# Mutating a minibinder against a Eurotiales cell wall protein

A phenylalanine sits on a strand of the target, among alanines, leucines and a valine, with acidic loops nearby. The target is a Eurotiales protein annotated for cell wall beta-glucan synthesis, possibly a single domain of it. Every structure and binding effect here comes from computation, and none from experiment.

Target sequence: MKSFVFAALAITGTAQRIWIQAPVLDQQVIPGDDLVIEIQSEDSSTPYTDIAAAIGIQPWSRGSYDGELGEYLVYQGNWSIEGFAYPQGGLYTNVTVTVPSDVPLGPAVLSVAMFQVYSSENSPSLETASTNISVVSSS

Starting binder, 81 residues: MNTSAALIIRLVRFERKSKGGDEEEALELYIKTMRKIRKEKKSGKIDPEDAKLFKKYVRLVAKKYKPYIEEYDKEDNKDDD

Backbone model:
């Protein structure tokens, strides 16, 4: 029996407070094209705000990129919740980025780091999530 | 845009090295991260309230994994706005 780990990218060994809703696991992306990235976060009983996020891509062919989000940084900036992700129940934001034109074809990891602040005690947190994407040729 | 991706990346790296790195490496990254936050506040790339939150996070990470940085934390606080 073959095992499929569909939600493995949402599992980091700690409680997952953000996750990547788009791109979906192994979604095909094309260098130079736009890519919509949707990040959802837990609708916590303790109010929080998103302050900023960074999103990067690391091709599998280039190995791990220790301590960083990847060789190809595709987003950096302020981040704010757009709304509720009914029926998933999370909070969401969508951003459109450009896939770097020079990213190698093949599998890659897309990683997000999001800086959040909980209103109780003004408590900052840094949340991360990753998913796999498939970089493919347009032709 | 009020936040640099370089700050987020530095926070990720500092946290990883605080958990698993040696004390001297973690202290070096602490100092460099705090200097970067101050530089970006001074240049206007992040607003002062966000800078306070980034510094608070760096201190929380250090306190959790490398509590010996407390002495530098006291000296560093003299430079806070």
């Amino acid at each position: 029996m073959k095992s499929f780990v569909f939600a493995a990218l949402a599992i980091t060994g700690t409680a997952q407070r953000i996750w990547i809703q788009a791109p979906v696991l192994d979604q095909q992306v094309i260098p130079g094209d736009d890519l919509v990235i949707e990040i959802q976060s837990e609708d916590s009983s303790t109010p929080y705000t998103d302050i900023a996020a960074a999103i990067g891509i690391q091709p599998w062919s280039r190995g791990s990129y220790d301590g960083e989000l990847g060789e190809y940084l595709v987003y950096q900036g302020n981040w704010s919740i757009e709304g509720f992700a009914y029926p998933q129940g999370g909070l969401y934001t969508n951003v459109t980025v450009t896939v770097p034109s020079d990213v190698p074809l093949g599998p890659a990891v897309l990683s997000v780091a999001m800086f959040q602040v909980y209103s109780s005690e003004n408590s900052p947190s840094l949340e991360t999530a990753s998913t796999n994407i498939s970089v493919v040729s347009s032709s | 845009m009020n936040t640099s991706a370089a700050l987020i990346i530095r926070l990720v790296r500092f946290e990883r090295k605080s958990k698993g790195g040696d004390e001297e490496e973690a202290l070096e990254l602490y100092i460099k991260t705090m200097r970067k936050i101050r530089k970006e506040k001074k240049s206007g790339k992040i607003d002062p309230e966000d800078a306070k939150l980034f510094k608070k996070y760096v201190r929380l990470v250090a306190k959790k994994y490398k509590p010996y940085i407390e002495e530098y934390d006291k000296e560093d606080n003299k430079d806070d706005d």

The binder meets the site mainly through helices 1 and 3. Each variant mutates the running best and is compared with it.

## p.Glu15Arg

What does reversing a charge on helix 1 do? The predicted effect is positive. The binder's Glu15 only grazes target Leu126, whereas arginine lies against it and hydrogen-bonds to its backbone and to target Thr128. Arginine's reach and hydrogen-bond donors probably suit this strand, even though binder Arg16 loses its salt bridge to target Asp66. This variant becomes the running best.

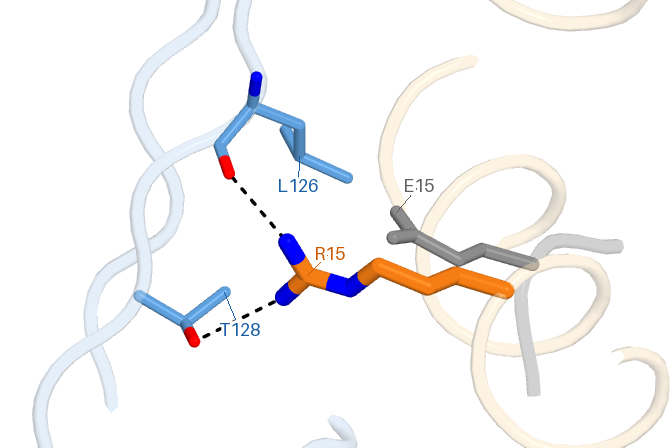
Position 15 with p.Glu15Arg beside target Leu126 and Thr128; close-ups show the old side chain in gray, the new in orange and target residues in blue. Dashes in these pictures mark polar contacts in a single prediction; some don't hold up in repeat predictions, and the text doesn't count them.

## p.Ile9Met + p.Tyr57Thr

How do methionine on helix 1 and threonine on helix 3 fare together? The predicted effect is strongly negative, and the binder cannot be placed reliably. Beforehand, its Ile9 touches target Leu69, and its Tyr57 spans target Phe115, Pro124, Ser125 and Leu126. Threonine is probably too small to cover that surface, though methionine may share the blame.

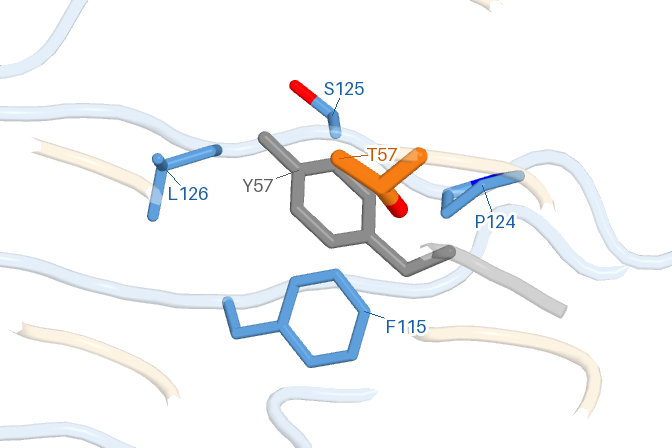
The site of p.Tyr57Thr, with target Phe115, Pro124, Ser125 and Leu126.

## p.Val12Leu + p.Lys56Val

What follows from enlarging one side chain and shortening another? The predicted effect is neutral. Binder Leu12 keeps target Leu126 and trades Gly67 for Leu69. Binder Val56 still touches target Pro124 but cannot make lysine's hydrogen bonds to the backbone of Glu121 and Asn122. Binder Arg15 also loses its Thr128 bond and its packing against Leu126, while binder Asp50 gains target Ile51. Gains and losses may cancel, and neither mutation is kept.

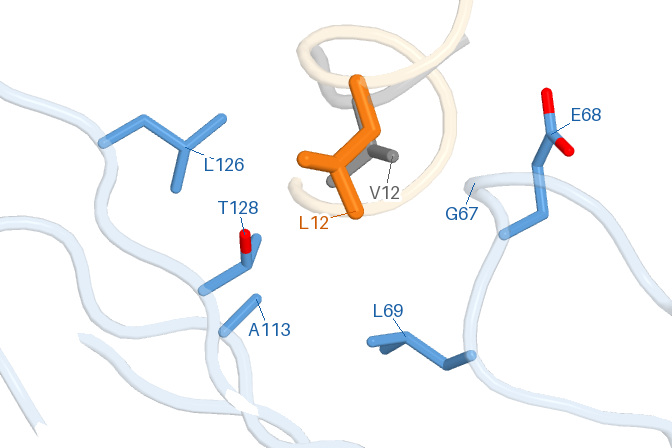
The mutation p.Val12Leu among target Gly67, Leu69, Leu126 and their neighbors.

## p.Asn2Met

Does a hydrophobic residue in the binder's opening loop matter? The predicted effect is negligible. Asn2 brushes target Gln76 and Gly77, and methionine settles against Gly77. A glycine offers little surface to bury, which may be why the running best stands.

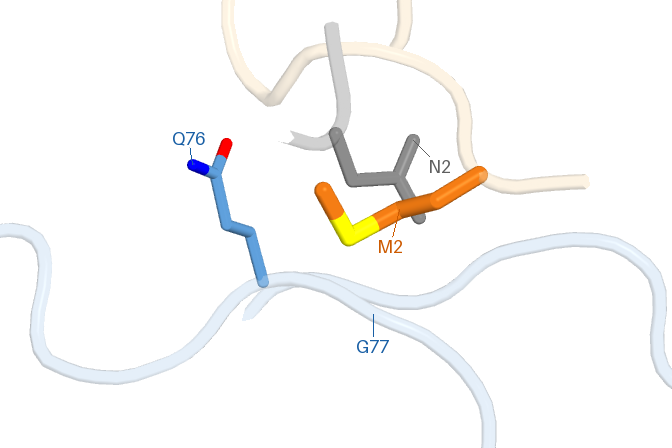
Target Gln76 and Gly77 beside p.Asn2Met, with the old binder overlaid on the new pose.

## p.Ile9Val + p.Leu53Pro

What about valine on helix 1 and proline on helix 3? Together they have a neutral predicted effect. Binder Val9 keeps target Leu69 and adds Leu73. Pro53 touches target Phe115 and Val117 as leucine does, and binder Phe54 gains target Ile51. Proline often disrupts helices, but here it seems to preserve the hydrophobic contact. The pair is not retained.

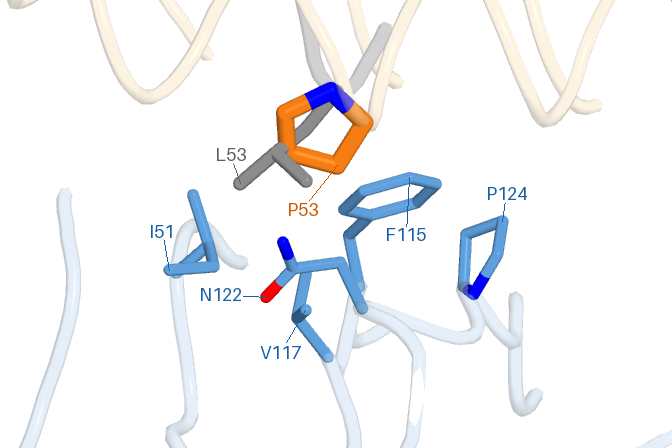
The mutation p.Leu53Pro near target Phe115 and Val117.

## p.Ile9Val + p.Glu49Lys + p.Leu53Phe

How does the same valine do alongside a charge reversal and an aromatic ring? This time the predicted effect is positive. Binder Val9 again touches target Leu69 and Leu73, while position 49 on helix 3 makes no lasting contact with either charge. Phe53 keeps target Phe115 and Val117 and extends to Asn122, and binder Asp50 gains target Ile51.

The ring's broader coverage is a plausible cause, but no variant isolates it. All three mutations enter the running best.

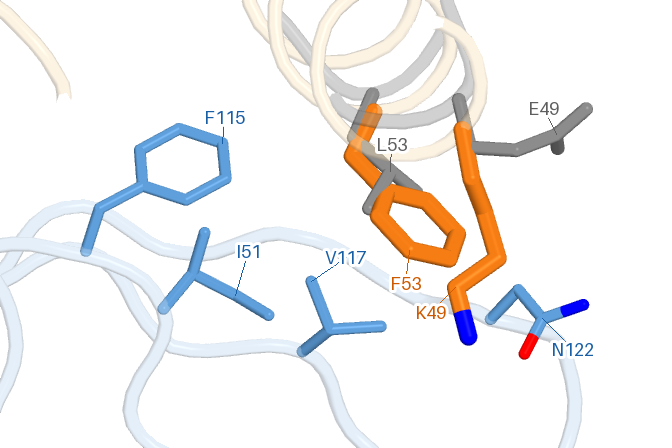
The mutations p.Leu53Phe and p.Glu49Lys, with target Ile51, Phe115, Val117 and Asn122.

## p.Val9Leu + p.Arg16Lys + p.Phe54Trp

What happens with two larger hydrophobic residues and a swap of basic ones? The predicted effect is strongly negative. Binder Leu9 keeps target Leu69 but loses Leu73, and neither residue at position 16 holds a contact. On helix 3, Trp54 keeps target Phe115 but exchanges Ile51 for Ala52. The binder shifts, and its Asp50 also leaves Ile51. Extra bulk may displace it, though the responsible mutation cannot be singled out.

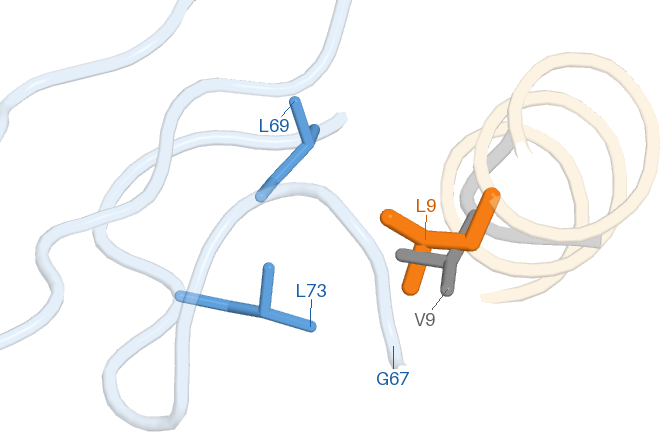
The mutation p.Val9Leu beside target Gly67, Leu69 and Leu73.

## p.Ser4Lys + p.Ile8Val

What comes of two mutations early in helix 1? Their predicted effect is positive. Binder Ser4 skims target Gln76, and lysine only skims Ile51, Ala52 and Asn78. Position 8 moves from target Ala54 to Ala52 and Ala113. Target Leu69 passes from binder Val9 to Val12, and binder Asp50 loses target Ile51.

A smaller side chain may seat the helix better over these alanines, but lysine's contribution cannot be separated. Both mutations are carried forward.

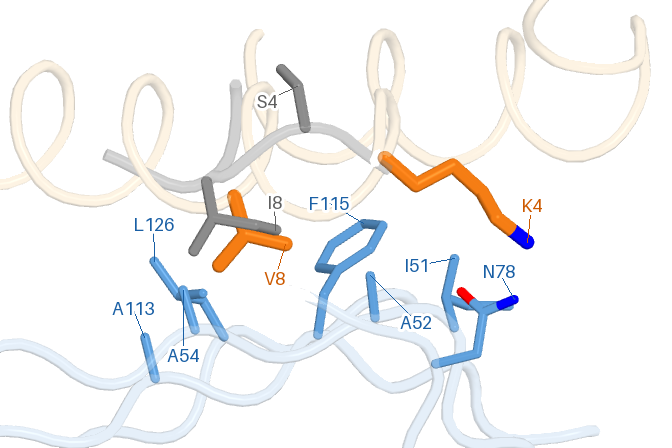
The mutations p.Ile8Val and p.Ser4Lys, with target Ala52, Ala54, Asn78 and Ala113.

## p.Asp50Val + p.Tyr57Phe

Does making helix 3 less polar change anything? The predicted effect is neutral. Binder position 50 only grazes target Ile51 either way, and Phe57 keeps all of tyrosine's partners. Elsewhere, binder Lys4 gains a hydrogen bond to target Asn78 and Val12 reaches target Glu68, while Arg15 loses target Thr128 and Phe54 loses target Ile51. These exchanges may balance, and the running best stays.

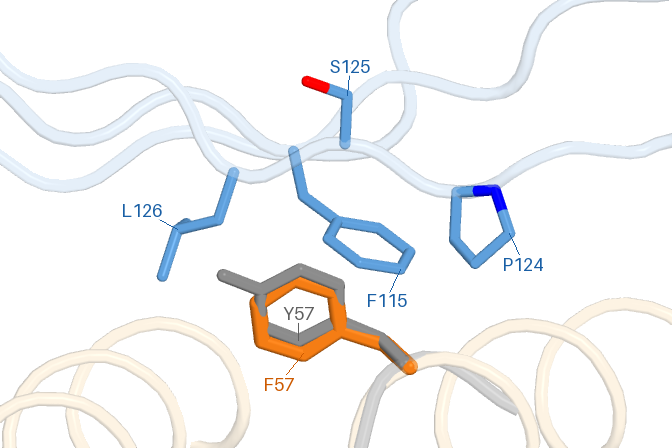
The mutation p.Tyr57Phe against target Phe115, Pro124, Ser125 and Leu126.

## p.Ala5Lys + p.Val12Tyr + p.Tyr57Ile

What if helix 1 gains bulk while helix 3 gives up a ring? A strongly negative effect is predicted, with no dependable placement of the binder. In the running best, Ala5 rests against target Gln76, Val12 against Leu69 and Leu126, and Tyr57 against Phe115 and Pro124 through Leu126. Lysine and tyrosine may crowd their sites, and isoleucine lacks a flat aromatic face. Any of these could contribute.

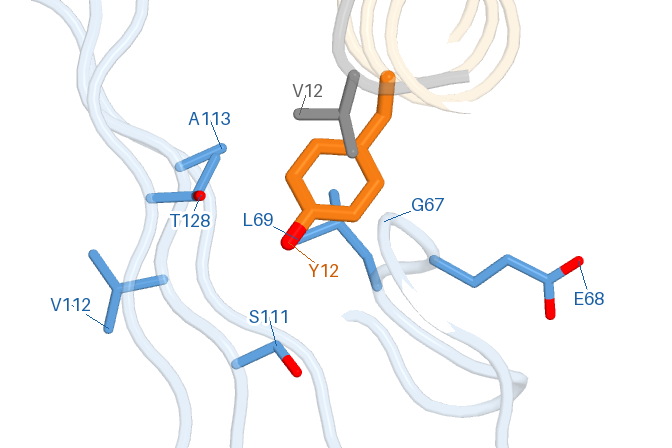
The site of p.Val12Tyr, with target Gly67, Glu68, Leu69, Ala113 and Thr128.

## p.Tyr57Phe + p.Glu71Asp

How does phenylalanine fare with a shorter acid in a binder loop? The predicted effect is essentially nil. Binder Phe57 covers the same target residues as tyrosine, and position 71 has no persistent contact before or after. Binder Arg15 loses its hydrogen bond to target Thr128, apparently at little cost. Neither mutation is adopted.

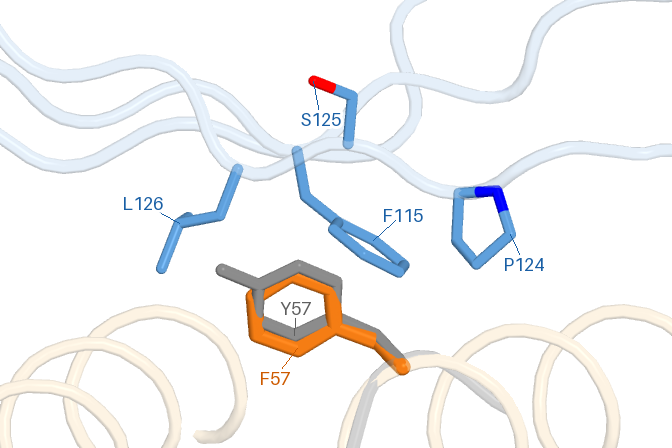
Target Phe115, Pro124, Ser125 and Leu126 around p.Tyr57Phe.

## p.Leu60Gln

What does a polar side chain do farther along helix 3? Its predicted effect is neutral. Binder Leu60 and Gln60 both lean on target Pro124. Glutamine's methylene groups may supply all this contact needs, and leucine stays in the running best.

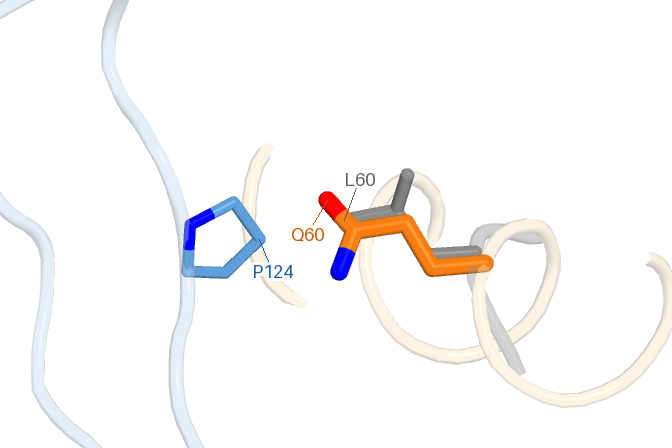
The mutation p.Leu60Gln next to target Pro124.

## p.Arg16Pro + p.Lys56Thr

What results from replacing a basic residue on each helix? The predicted effect is negative, and large. Binder Arg16 lies against target Asp66 and Gly67 in the running best, and proline loses both. Binder Thr56 keeps target Pro124 but lacks lysine's bonds to the Glu121 and Asn122 backbone.

Binder Val12 gains target Glu68, but Arg13 loses its salt bridge to that residue and Arg15 its bond to the Leu126 backbone. These neighboring losses suggest that helix 1 is disturbed.

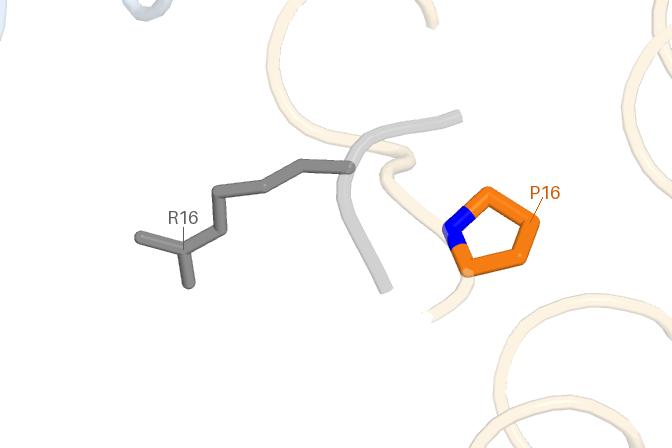
The mutation p.Arg16Pro, with the old binder overlaid on the new pose and no target residue near enough to draw.

## p.Phe54Val + p.Leu60Met

How do two hydrophobic swaps on helix 3 perform? The predicted effect is negative. Binder Val54 keeps target Phe115 but loses Ile51, while Met60 touches target Pro124 as leucine does. Binder Asn2 also leaves target Gly77, and Arg13 loses its salt bridge to target Glu68. Since position 60 accepts glutamine, the missing ring is the likelier cause, although this remains an inference.

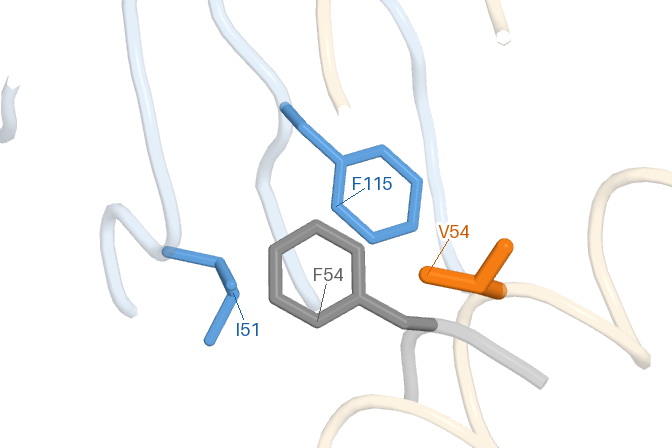
The mutation p.Phe54Val beside target Ile51 and Phe115.

## p.Arg16Pro

What does this proline do alone? Its predicted effect is strongly negative. The binder again loses position 16's contacts with target Asp66 and Gly67, along with Arg15's hydrogen bond to the target Leu126 backbone. Proline is therefore enough for a large loss without the threonine. Lacking a backbone amide hydrogen, it probably distorts helix 1 and misplaces the neighboring arginine.

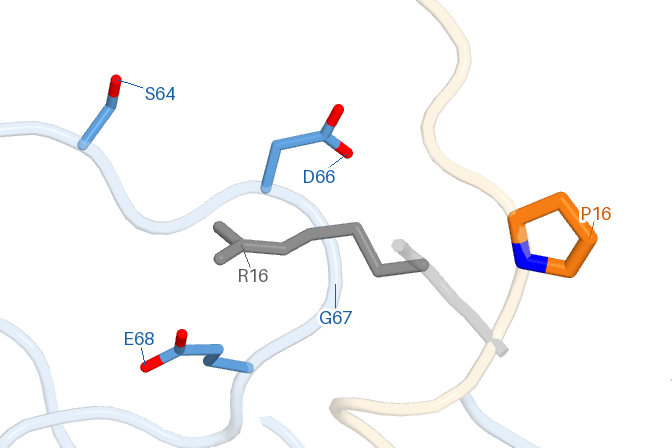
The mutation p.Arg16Pro near target Ser64, Asp66, Gly67 and Glu68.

## p.Tyr57Phe

What does removing only the tyrosine hydroxyl do? The predicted effect is neutral. Binder Phe57 retains target Phe115, Pro124, Ser125 and Leu126, which suggests that the ring does the work at this position. The running best keeps tyrosine.

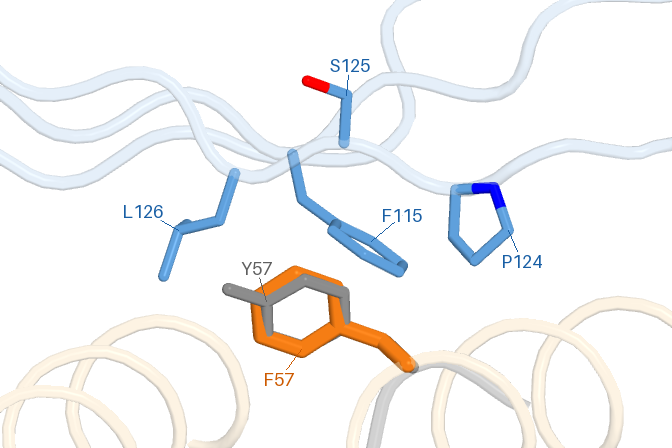
The single mutation p.Tyr57Phe, with target Phe115, Pro124, Ser125 and Leu126.

## The resulting design

The overall best carries p.Ser4Lys + p.Ile8Val + p.Ile9Val + p.Glu15Arg + p.Glu49Lys + p.Leu53Phe. Its predicted effect relative to the start is strongly positive, and its interface is modelled with confidence.

Final sequence: MNTKAALVVRLVRFRRKSKGGDEEEALELYIKTMRKIRKEKKSGKIDPKDAKFFKKYVRLVAKKYKPYIEEYDKEDNKDDD

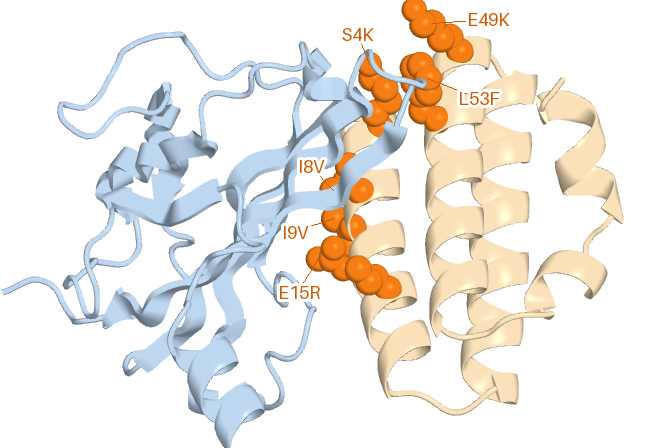
The whole final complex, with the target in pale blue, the binder in pale orange and side chains that differ from the start as orange spheres.

## What this target wants

The predictions favor hydrophobic cover around target Phe115, supplied by binder Leu11 and aromatic rings at 53, 54 and 57. Tyrosine and phenylalanine serve equally at 57. On helix 1, they favor compact residues: Ala5 against target Gln76, and valines at 8, 9 and 12 over the target's alanines and leucines. Much of this evidence comes from combined mutations.

Among polar residues, binder Arg15 has the clearest support, bonding to target Thr128 and the Leu126 backbone. Binder Arg13 and Arg16 meet the target's acidic loop from Asp66 to Glu68. Binder Lys56 bonds to the Glu121 and Asn122 backbone but may be dispensable, and positions 2 and 60 tolerate changes in polarity.

Above all, the predictions favor avoiding proline at binder position 16. Also suspect, though tested only in combinations, are nonaromatic residues at 57, valine or tryptophan at 54, and the larger replacements Lys5, Leu9, Met9 and Tyr12.